# Minibinder edits against a Gilliamella NAD(P)H-dependent oxidoreductase

The target was an NAD(P)H-dependent oxidoreductase from uncultured Gilliamella sp.

Target sequence: MKRTLVIVAHPHLASSNVNRCWINKLNQYNEQITLHDLYSHYPTFKIDPSFEQSLIENHQNLVLQFPIYWFNCPPLLKQWLDEVFTYGWAYGTDGNKLKNKKVGLAVSAGIKKSDYSKNGRYKLSLEEILKPFELTMNYVKADFQKIFAVYGANNEPNYQDKITLNDINQSADNYVDWMKKLGMLI

Starting binder sequence: MADITIKDFASPEEYFEWVLSQLDLPAIREKARKKFEILKKNKGVGSPETLEALRQFGRFAKFQAKLKKN

Predicted complex (target, then binder):
């Protein structure tokens, strides 16, 4: 049994410098971490719930890693939640497979952090925007953890608040530190 | 290295053994093996259902293999 399952849900992983950097860093801990790339595994969006449930059951912790798309997750991750978190497994009678499992979110946002604030453009933090994930994990009795987030992660040529290469590398170290502080990595 | 596919093997069973070799967790290997044997018995090894399951397991295995090379 490994320590942590990281579900990577990025539709365009090859073009995401942040998410690729994170995967490369986490791969240094492959004795503890299983990386599972949903979009490469399910290019036709036909999920195998039994396989996914077996992966979750064979890890102590769960991390969902995804880019913020329209203040939410990419569609395959939503489908994964809908189809994998079933009655009798995640909730309902005898549905206890996520009970007390630590669950964290590691997200990349294309827009700067100051826009995701009470006094910013969106008037809401990412934590507030991602409350549906927190509610989902609370409902299935998982131990939902504080989120890990990186901002300015976009490739638009003229975006002035774009994360730098050095900041991308630092974010990978911070991601590992976040997991260690939560007990998801030793 | 070129992408490994089912066409690189003499049979679907040989391909599946390579797939299993890329799955580090014994419980996941056993789950995959049971699913393959059930599909093989009920649908046949060359059936669309069985080949699709092999391709799906293969995509997971290919990603894991790529990570091991890095």
């Amino acid at each position: 049994m490994k320590r942590t399952l990281v579900i990577v849900a990025h539709p365009h992983l090859a073009s995401s410098n942040v998410n690729r950097c994170w995967i490369n860093k986490l791969n240094q801990y492959n004795e503890q971490i299983t990386l599972h790339d949903l979009y490469s595994h399910y290019p036709t969006f036909k999920i195998d719930p039994s396989f996914e449930q077996s992966l979750i059951e064979n890890h102590q912790n769960l991390v969902l890693q995804f880019p913020i798309y329209w203040f939410n997750c990419p569609p395959l991750l939503k489908q994964w939640l809908d189809e994998v978190f079933t009655y009798g497994w995640a909730y309902g009678t005898d549905g206890n497979k996520l009970k007390n499992k630590k669950v964290g979110l590691a997200v990349s946002a294309g827009i700067k952090k100051s826009d995701y604030s009470k006094n910013g453009r969106y008037k809401l933090s990412l934590e507030e925007i991602l409350k549906p994930f927190e509610l989902t994990m609370n409902y299935v009795k998982a131990d939902f953890q504080k989120i890990f987030a990186v901002y300015g992660a976009n490739n638009e040529p003229n975006y002035q608040d774009k994360i730098t290469l050095n900041d991308i590398n630092q974010s990978a170290d911070n991601y590992v530190d976040w997991m260690k502080k939560l007990g998801m990595l030793i | 290295m070129a992408d490994i596919t089912i066409k690189d093997f003499a049979s679907p069973e040989e391909y599946f053994e390579w797939v299993l070799s890329q799955l580090d967790l014994p419980a996941i290997r056993e789950k995959a093996r049971k699913k393959f044997e059930i599909l093989k018995k009920n649908k046949g090894v060359g059936s669309p259902e069985t080949l699709e399951a092999l391709r799906q397991f293969g995509r997971f295995a290919k990603f894991q293999a790529k990570l091991k090379k890095n």

All structures here were generated by modelling, and their effects on binding were predicted rather than measured.

## Helices 2 and 3 around target Phe51 and His41

Mutant p.Ile28Arg had greatly diminished predicted binding compared with the starting design, which served as the first reference. Ile28, on binder helix 2, had rested against target Phe51, Ser54 and Leu55. The mutant could not be placed reliably, perhaps because this largely nonpolar patch offered nothing to offset a buried charge.

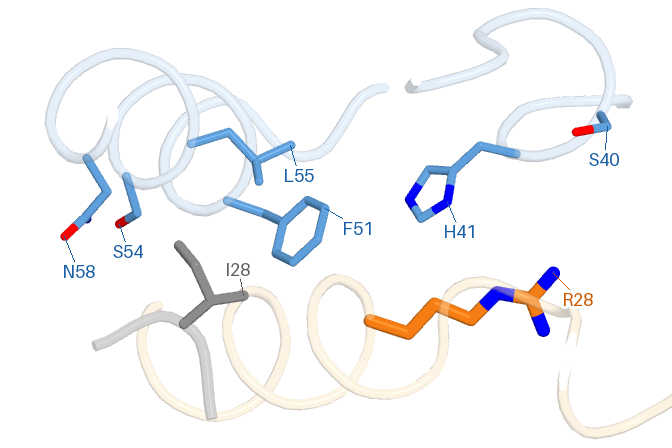
Edit p.Ile28Arg overlaid on the reference pose near target Phe51, Ser54 and Leu55, with the old side chain gray, the new one orange and target residues blue. Only one of the repeated predictions is pictured each time, with dashes for its possible hydrogen bonds; the discussion ignores those that don't recur across predictions.

Owing to p.Arg59His, the modelled complex weakened sharply. Arg59, on helix 3, had hydrogen-bonded to the target's His41 backbone and lain against His41 and Pro43, whereas histidine reached only Ser40. Binder Arg55 took over the backbone bond and the Pro43 contact, and binder Gln56 also bonded to His41, but this apparently did not compensate.

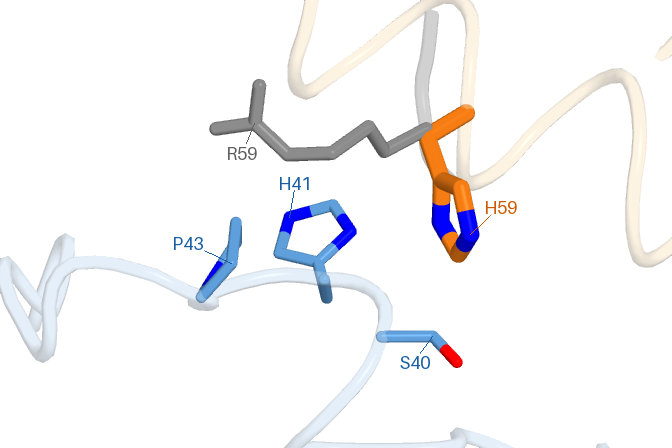
Edit p.Arg59His beside target Ser40, His41 and Pro43.

When p.Phe63Leu was introduced into the reference, predicted binding was much weakened. Phe63, further along helix 3, had covered Leu35 and Asp37 on a target strand. No dependable pose emerged with leucine, which suggested that a smaller hydrophobic group could not replace the flat ring.

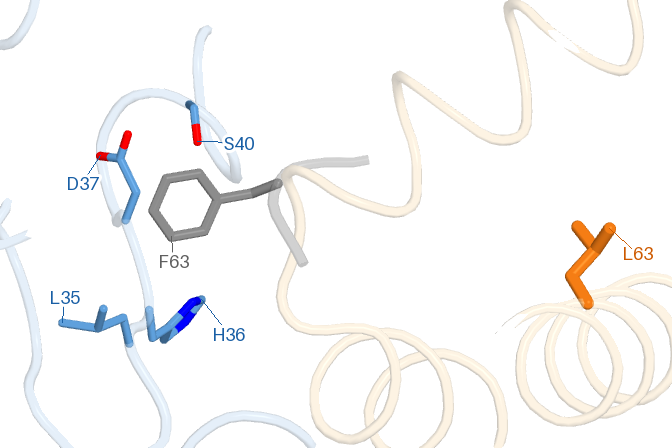
Edit p.Phe63Leu overlaid on the reference pose near target Leu35, His36 and Asp37.

The predicted affinity of the p.Gln56His mutant came out far behind the reference. Gln56, on helix 3, had fitted against target His41 and Tyr42. The mutant's placement was uncertain, so its contacts gave no explanation, although a rigid ring may have suited this space less well than flexible glutamine.

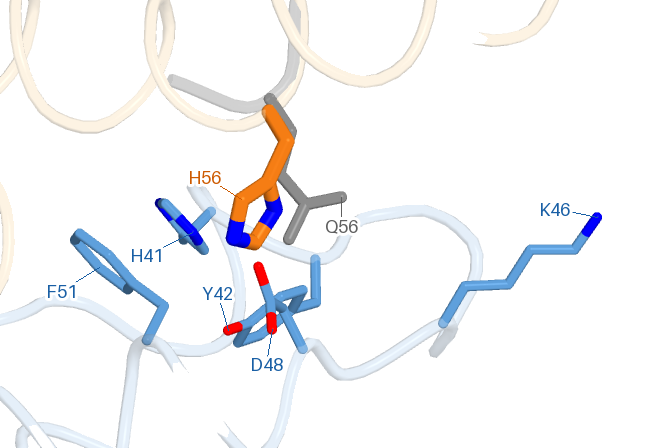
Edit p.Gln56His overlaid on the reference pose near target His41 and Tyr42.

## Helix 2 along the target's Ser50–Leu55 stretch

Predicted binding under p.Lys31Tyr was about preserved. Binder Lys31 had hydrogen-bonded to target Ser50 and touched Ser50 and Ser54. Tyrosine lay against Ser50 and Phe51 and bonded to Asp48 and the Phe51 backbone. The exchange seemed to be an even one, and the reference kept its lysine.

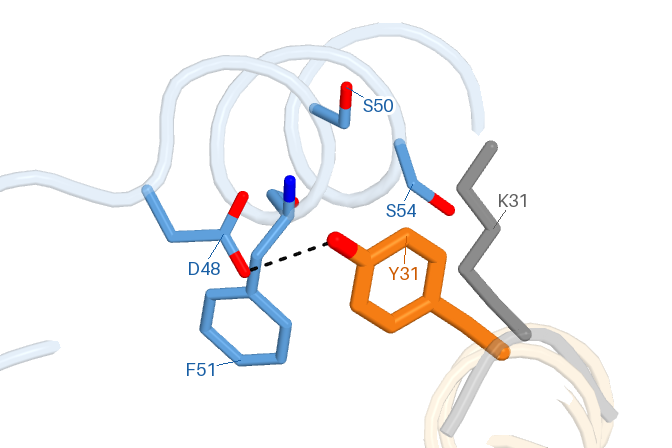
Edit p.Lys31Tyr among target Asp48, Ser50, Phe51 and Ser54.

Mutant p.Ile28Leu showed a steep drop in predicted binding. Leucine matched isoleucine in size and hydrophobicity, yet the model found no convincing arrangement to replace the fit against target Phe51, Ser54 and Leu55. Taken with the arginine result, this implied that the site depended on isoleucine's particular branching as well as its nonpolar character.

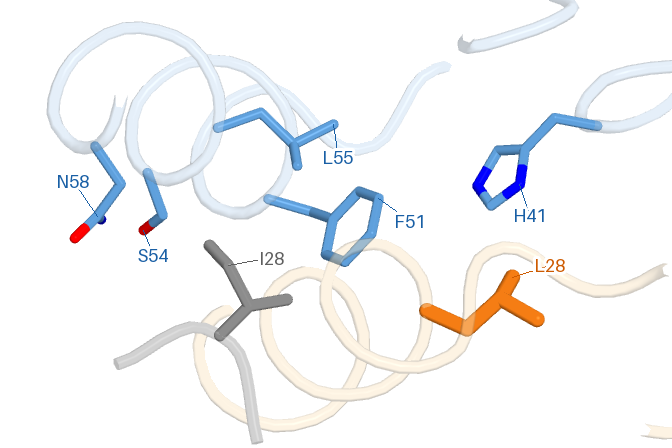
Edit p.Ile28Leu overlaid on the reference pose near target Phe51, Ser54 and Leu55.

Owing to p.Lys31Leu, the modelled complex strengthened, and this mutant became the reference. Leucine gave up lysine's contacts with target Ser50 and Ser54 and settled against Phe51. Binder Lys35 now bonded to Ser50, while binder Arg59 stopped packing against His41. Tyrosine had also reached Phe51 without benefit, so the gain plausibly came from covering that ring while leaving Ser50 free for Lys35.

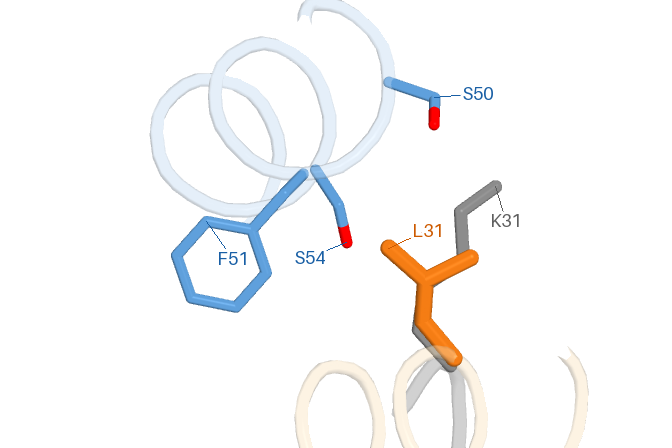
Edit p.Lys31Leu beside target Ser50, Phe51 and Ser54.

## The middle of helix 3 and the loop before helix 2

When p.Phe63Tyr was introduced into the reference, predicted binding was weakened. In this reference, binder Phe63 touched target Leu35, His36 and Asp37, and tyrosine kept only Leu35 and Asp37. Its hydroxyl found no hydrogen-bond partner on the target and may have nudged the ring out of position.

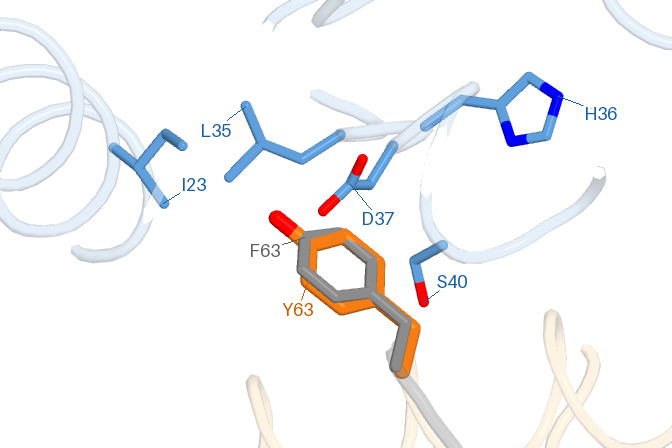
Edit p.Phe63Tyr against target Leu35, His36 and Asp37.

The computed affinity of the p.Lys62Asn mutant came out ahead, and it became the reference, carrying Leu31 with it. Neither lysine nor asparagine at this helix 3 position made lasting contact with the target, so the contacts did not explain the gain. An indirect effect of removing a positive charge was possible.

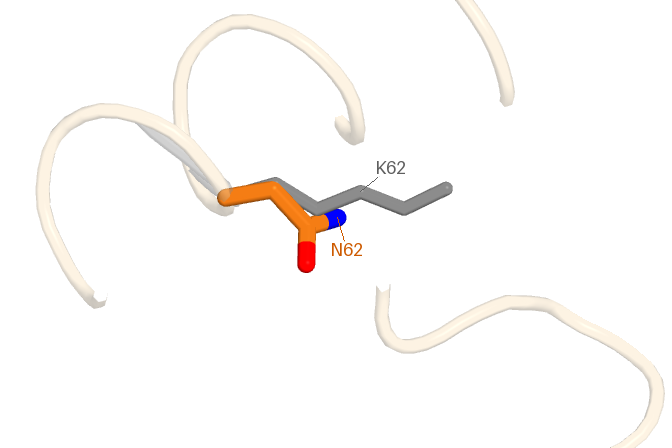
Edit p.Lys62Asn, with no target residue near enough to be drawn.

Predicted binding under p.Leu25Arg was severely impaired. Leu25, in the binder loop before helix 2, had leaned on target Met1. Arginine instead met Lys2 and Glu31 and bonded to the Asn30 backbone, bringing its charge close to that of Lys2. Binder Leu31 gained target Ser54 and binder Gln56 bonded to the Lys46 backbone, but binder Ile28 lost Phe51 and Ser54. Repulsion and that disturbed packing were the likely costs.

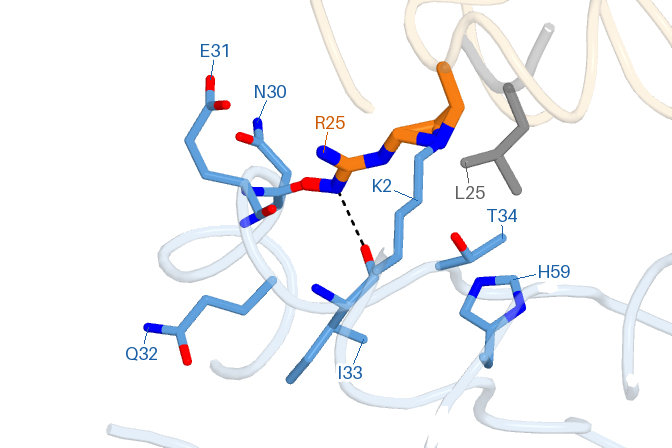
Edit p.Leu25Arg near target Lys2, Asn30 and Glu31.

## The side chains flanking target Phe51

Mutant p.Leu31Lys, which restored the original residue while keeping Asn62, had diminished predicted binding. Lysine left target Phe51 and resumed its contacts with Ser50 and Ser54, including the Ser50 hydrogen bond, and binder Lys35 lost its own bond to that serine. The reversal supported the idea that Leu31 and Lys35 worked as a pair.

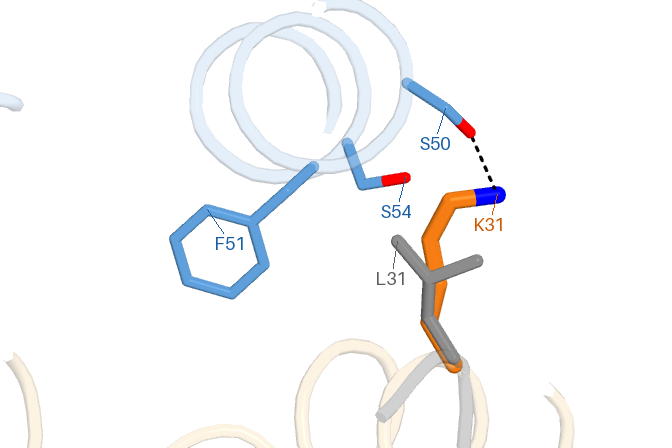
Edit p.Leu31Lys beside target Ser50, Phe51 and Ser54.

Owing to p.Phe60Met, the modelled complex weakened greatly. Phe60, on helix 3, had nestled among target His36, His41, Phe51 and Leu55, whereas methionine reached only Phe51. Binder Lys35 also lost its Ser50 bond, and new contacts from binder Leu25 to target Lys2 and binder Gln56 to target Asp48 did not make up the difference. A broad ring was probably needed to span this pocket.

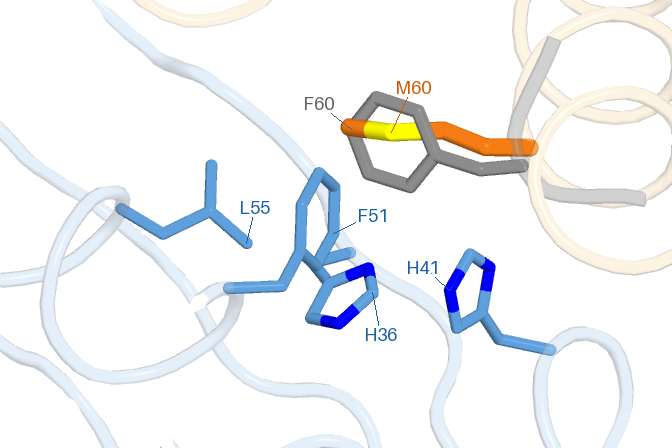
Edit p.Phe60Met among target His36, His41, Phe51 and Leu55.

## Helix 3 against the target's Ser40–Pro43 segment and Asn27

When p.Arg59Lys was introduced into the reference, predicted binding was weakened. Binder Arg59 had by now been lying against target Ser40 and Pro43 while bonding to the His41 backbone. Lysine merely touched His41, although binder Gln56 gained a bond to the target's Lys46 backbone. Positive charge alone therefore seemed insufficient here.

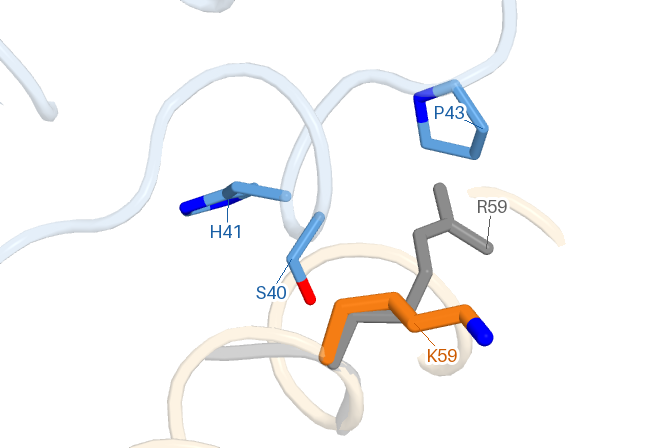
Edit p.Arg59Lys beside target Ser40, His41 and Pro43.

The predicted affinity of the p.Leu67Gln mutant came out far behind. Leu67, near the binder's C-terminus, had packed against target Asn27 and Leu35 and bonded to Asn27 through its own backbone. Glutamine kept that packing, bonded to Asn27 and used its backbone to reach Asn30, while binder Arg59 lost target Ser40. These contacts hardly accounted for so large a drop, but burying a polar amide against Leu35 may have been costly.

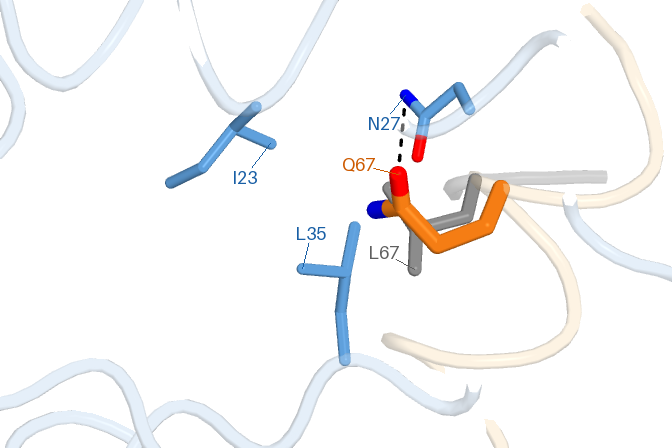
Edit p.Leu67Gln near target Ile23, Asn27 and Leu35.

Modelled binding under p.Arg59Pro was heavily impaired. No trustworthy pose replaced arginine's hold on target Ser40, His41 and Pro43. Proline lacks the backbone hydrogen that a helix needs, so it probably distorted helix 3 right beside the binder's Phe60.

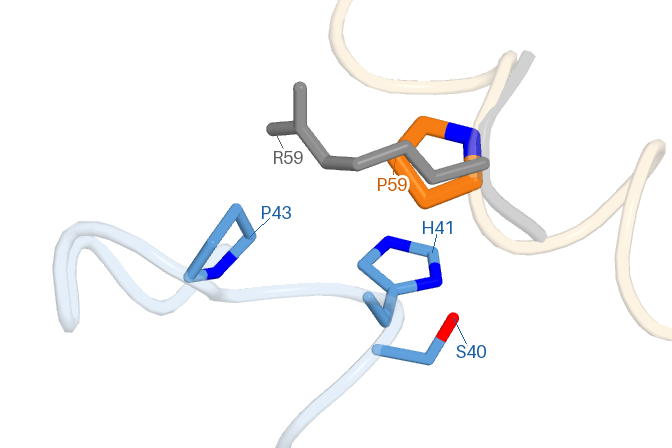
Edit p.Arg59Pro overlaid on the reference pose near target Ser40, His41 and Pro43.

Mutant p.Leu67Gly had diminished predicted binding. Glycine gave up leucine's packing on target Leu35 and only grazed Asn27 and Asn30. Elsewhere, binder Leu25 gained target Lys2 and binder Arg59 lost Ser40. The drop was smaller than with glutamine, hinting that an empty site cost less than a polar occupant.

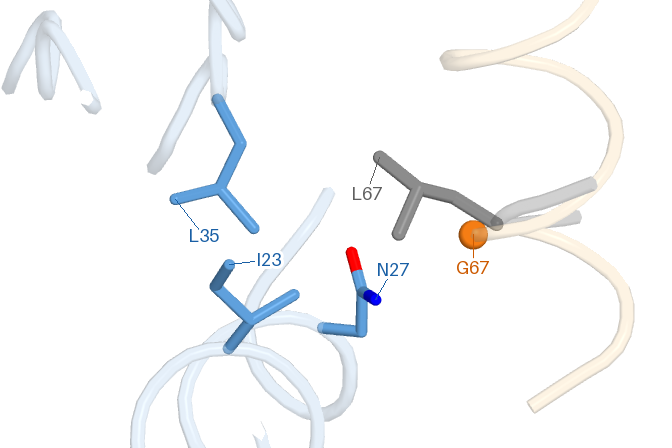
Edit p.Leu67Gly near target Ile23, Asn27 and Leu35.

With p.Arg59Leu, the modelled complex stayed about as strong as before, and the reference kept arginine. Leucine lost the target's Ser40 and the His41 backbone bond but packed against His41 and Pro43, while binder Gln56 bonded to the Lys46 backbone. Neither arginine's charge nor its hydrogen bond appeared essential. Arginine and leucine both reached Pro43, which histidine and lysine had not, so that packing may have mattered more.

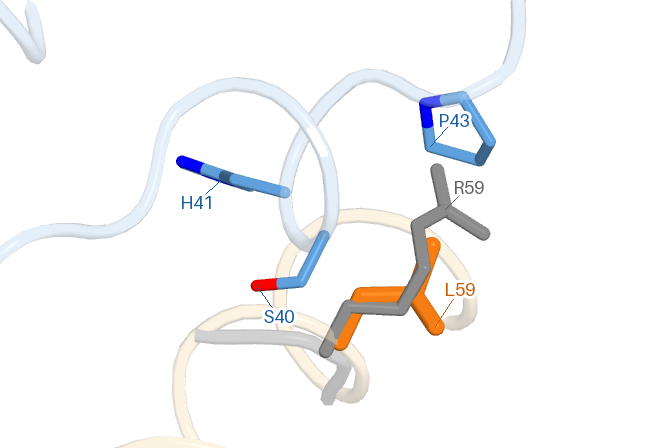
Edit p.Arg59Leu beside target Ser40, His41 and Pro43.

## The whole interface

The best design carried p.Lys31Leu and p.Lys62Asn. Its interface was modelled with confidence, and its predicted binding was far better than that of the starting design.

Final binder sequence: MADITIKDFASPEEYFEWVLSQLDLPAIRELARKKFEILKKNKGVGSPETLEALRQFGRFANFQAKLKKN

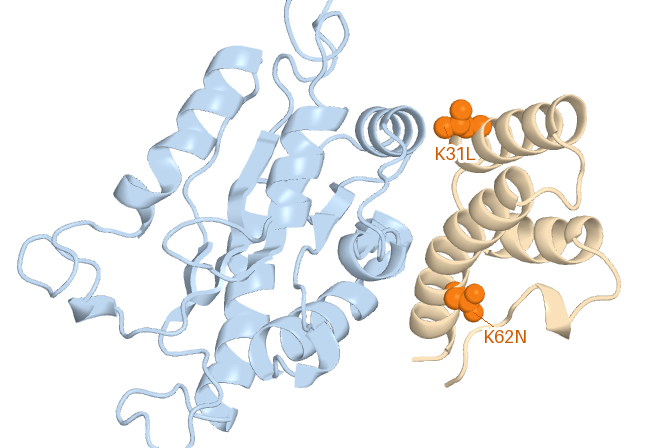
The final complex, with the target pale blue, the binder pale orange and the side chains changed by p.Lys31Leu and p.Lys62Asn as orange spheres.

The predictions favored a closely fitted nonpolar core around target Phe51 and Leu55, with isoleucine at binder position 28, leucine at 31 and phenylalanine at 60. They also favored phenylalanine at 63 and leucine at 67 over target Leu35, glutamine at 56 against His41 and Tyr42, and leucine at 25 beside Met1. Position 59 accepted arginine or leucine, both reaching Pro43, and asparagine was preferred to lysine at 62 for reasons that remained unclear.

Several binder residues held their contacts from start to finish but were never edited, so their importance was untested. Asp24 paired with target Lys2, Lys35 paired with Asp48, Phe57 touched Phe51, and Gln64 bonded to the Leu35 backbone.

The predictions argued against positive charge near target Lys2, charged or polar side chains at binder positions 28 and 67, glycine at 67, proline at 59 and non-aromatic replacements at 60 and 63. Even conservative edits at 28 and 63 were disfavored, and new hydrogen bonds did not make up for lost packing.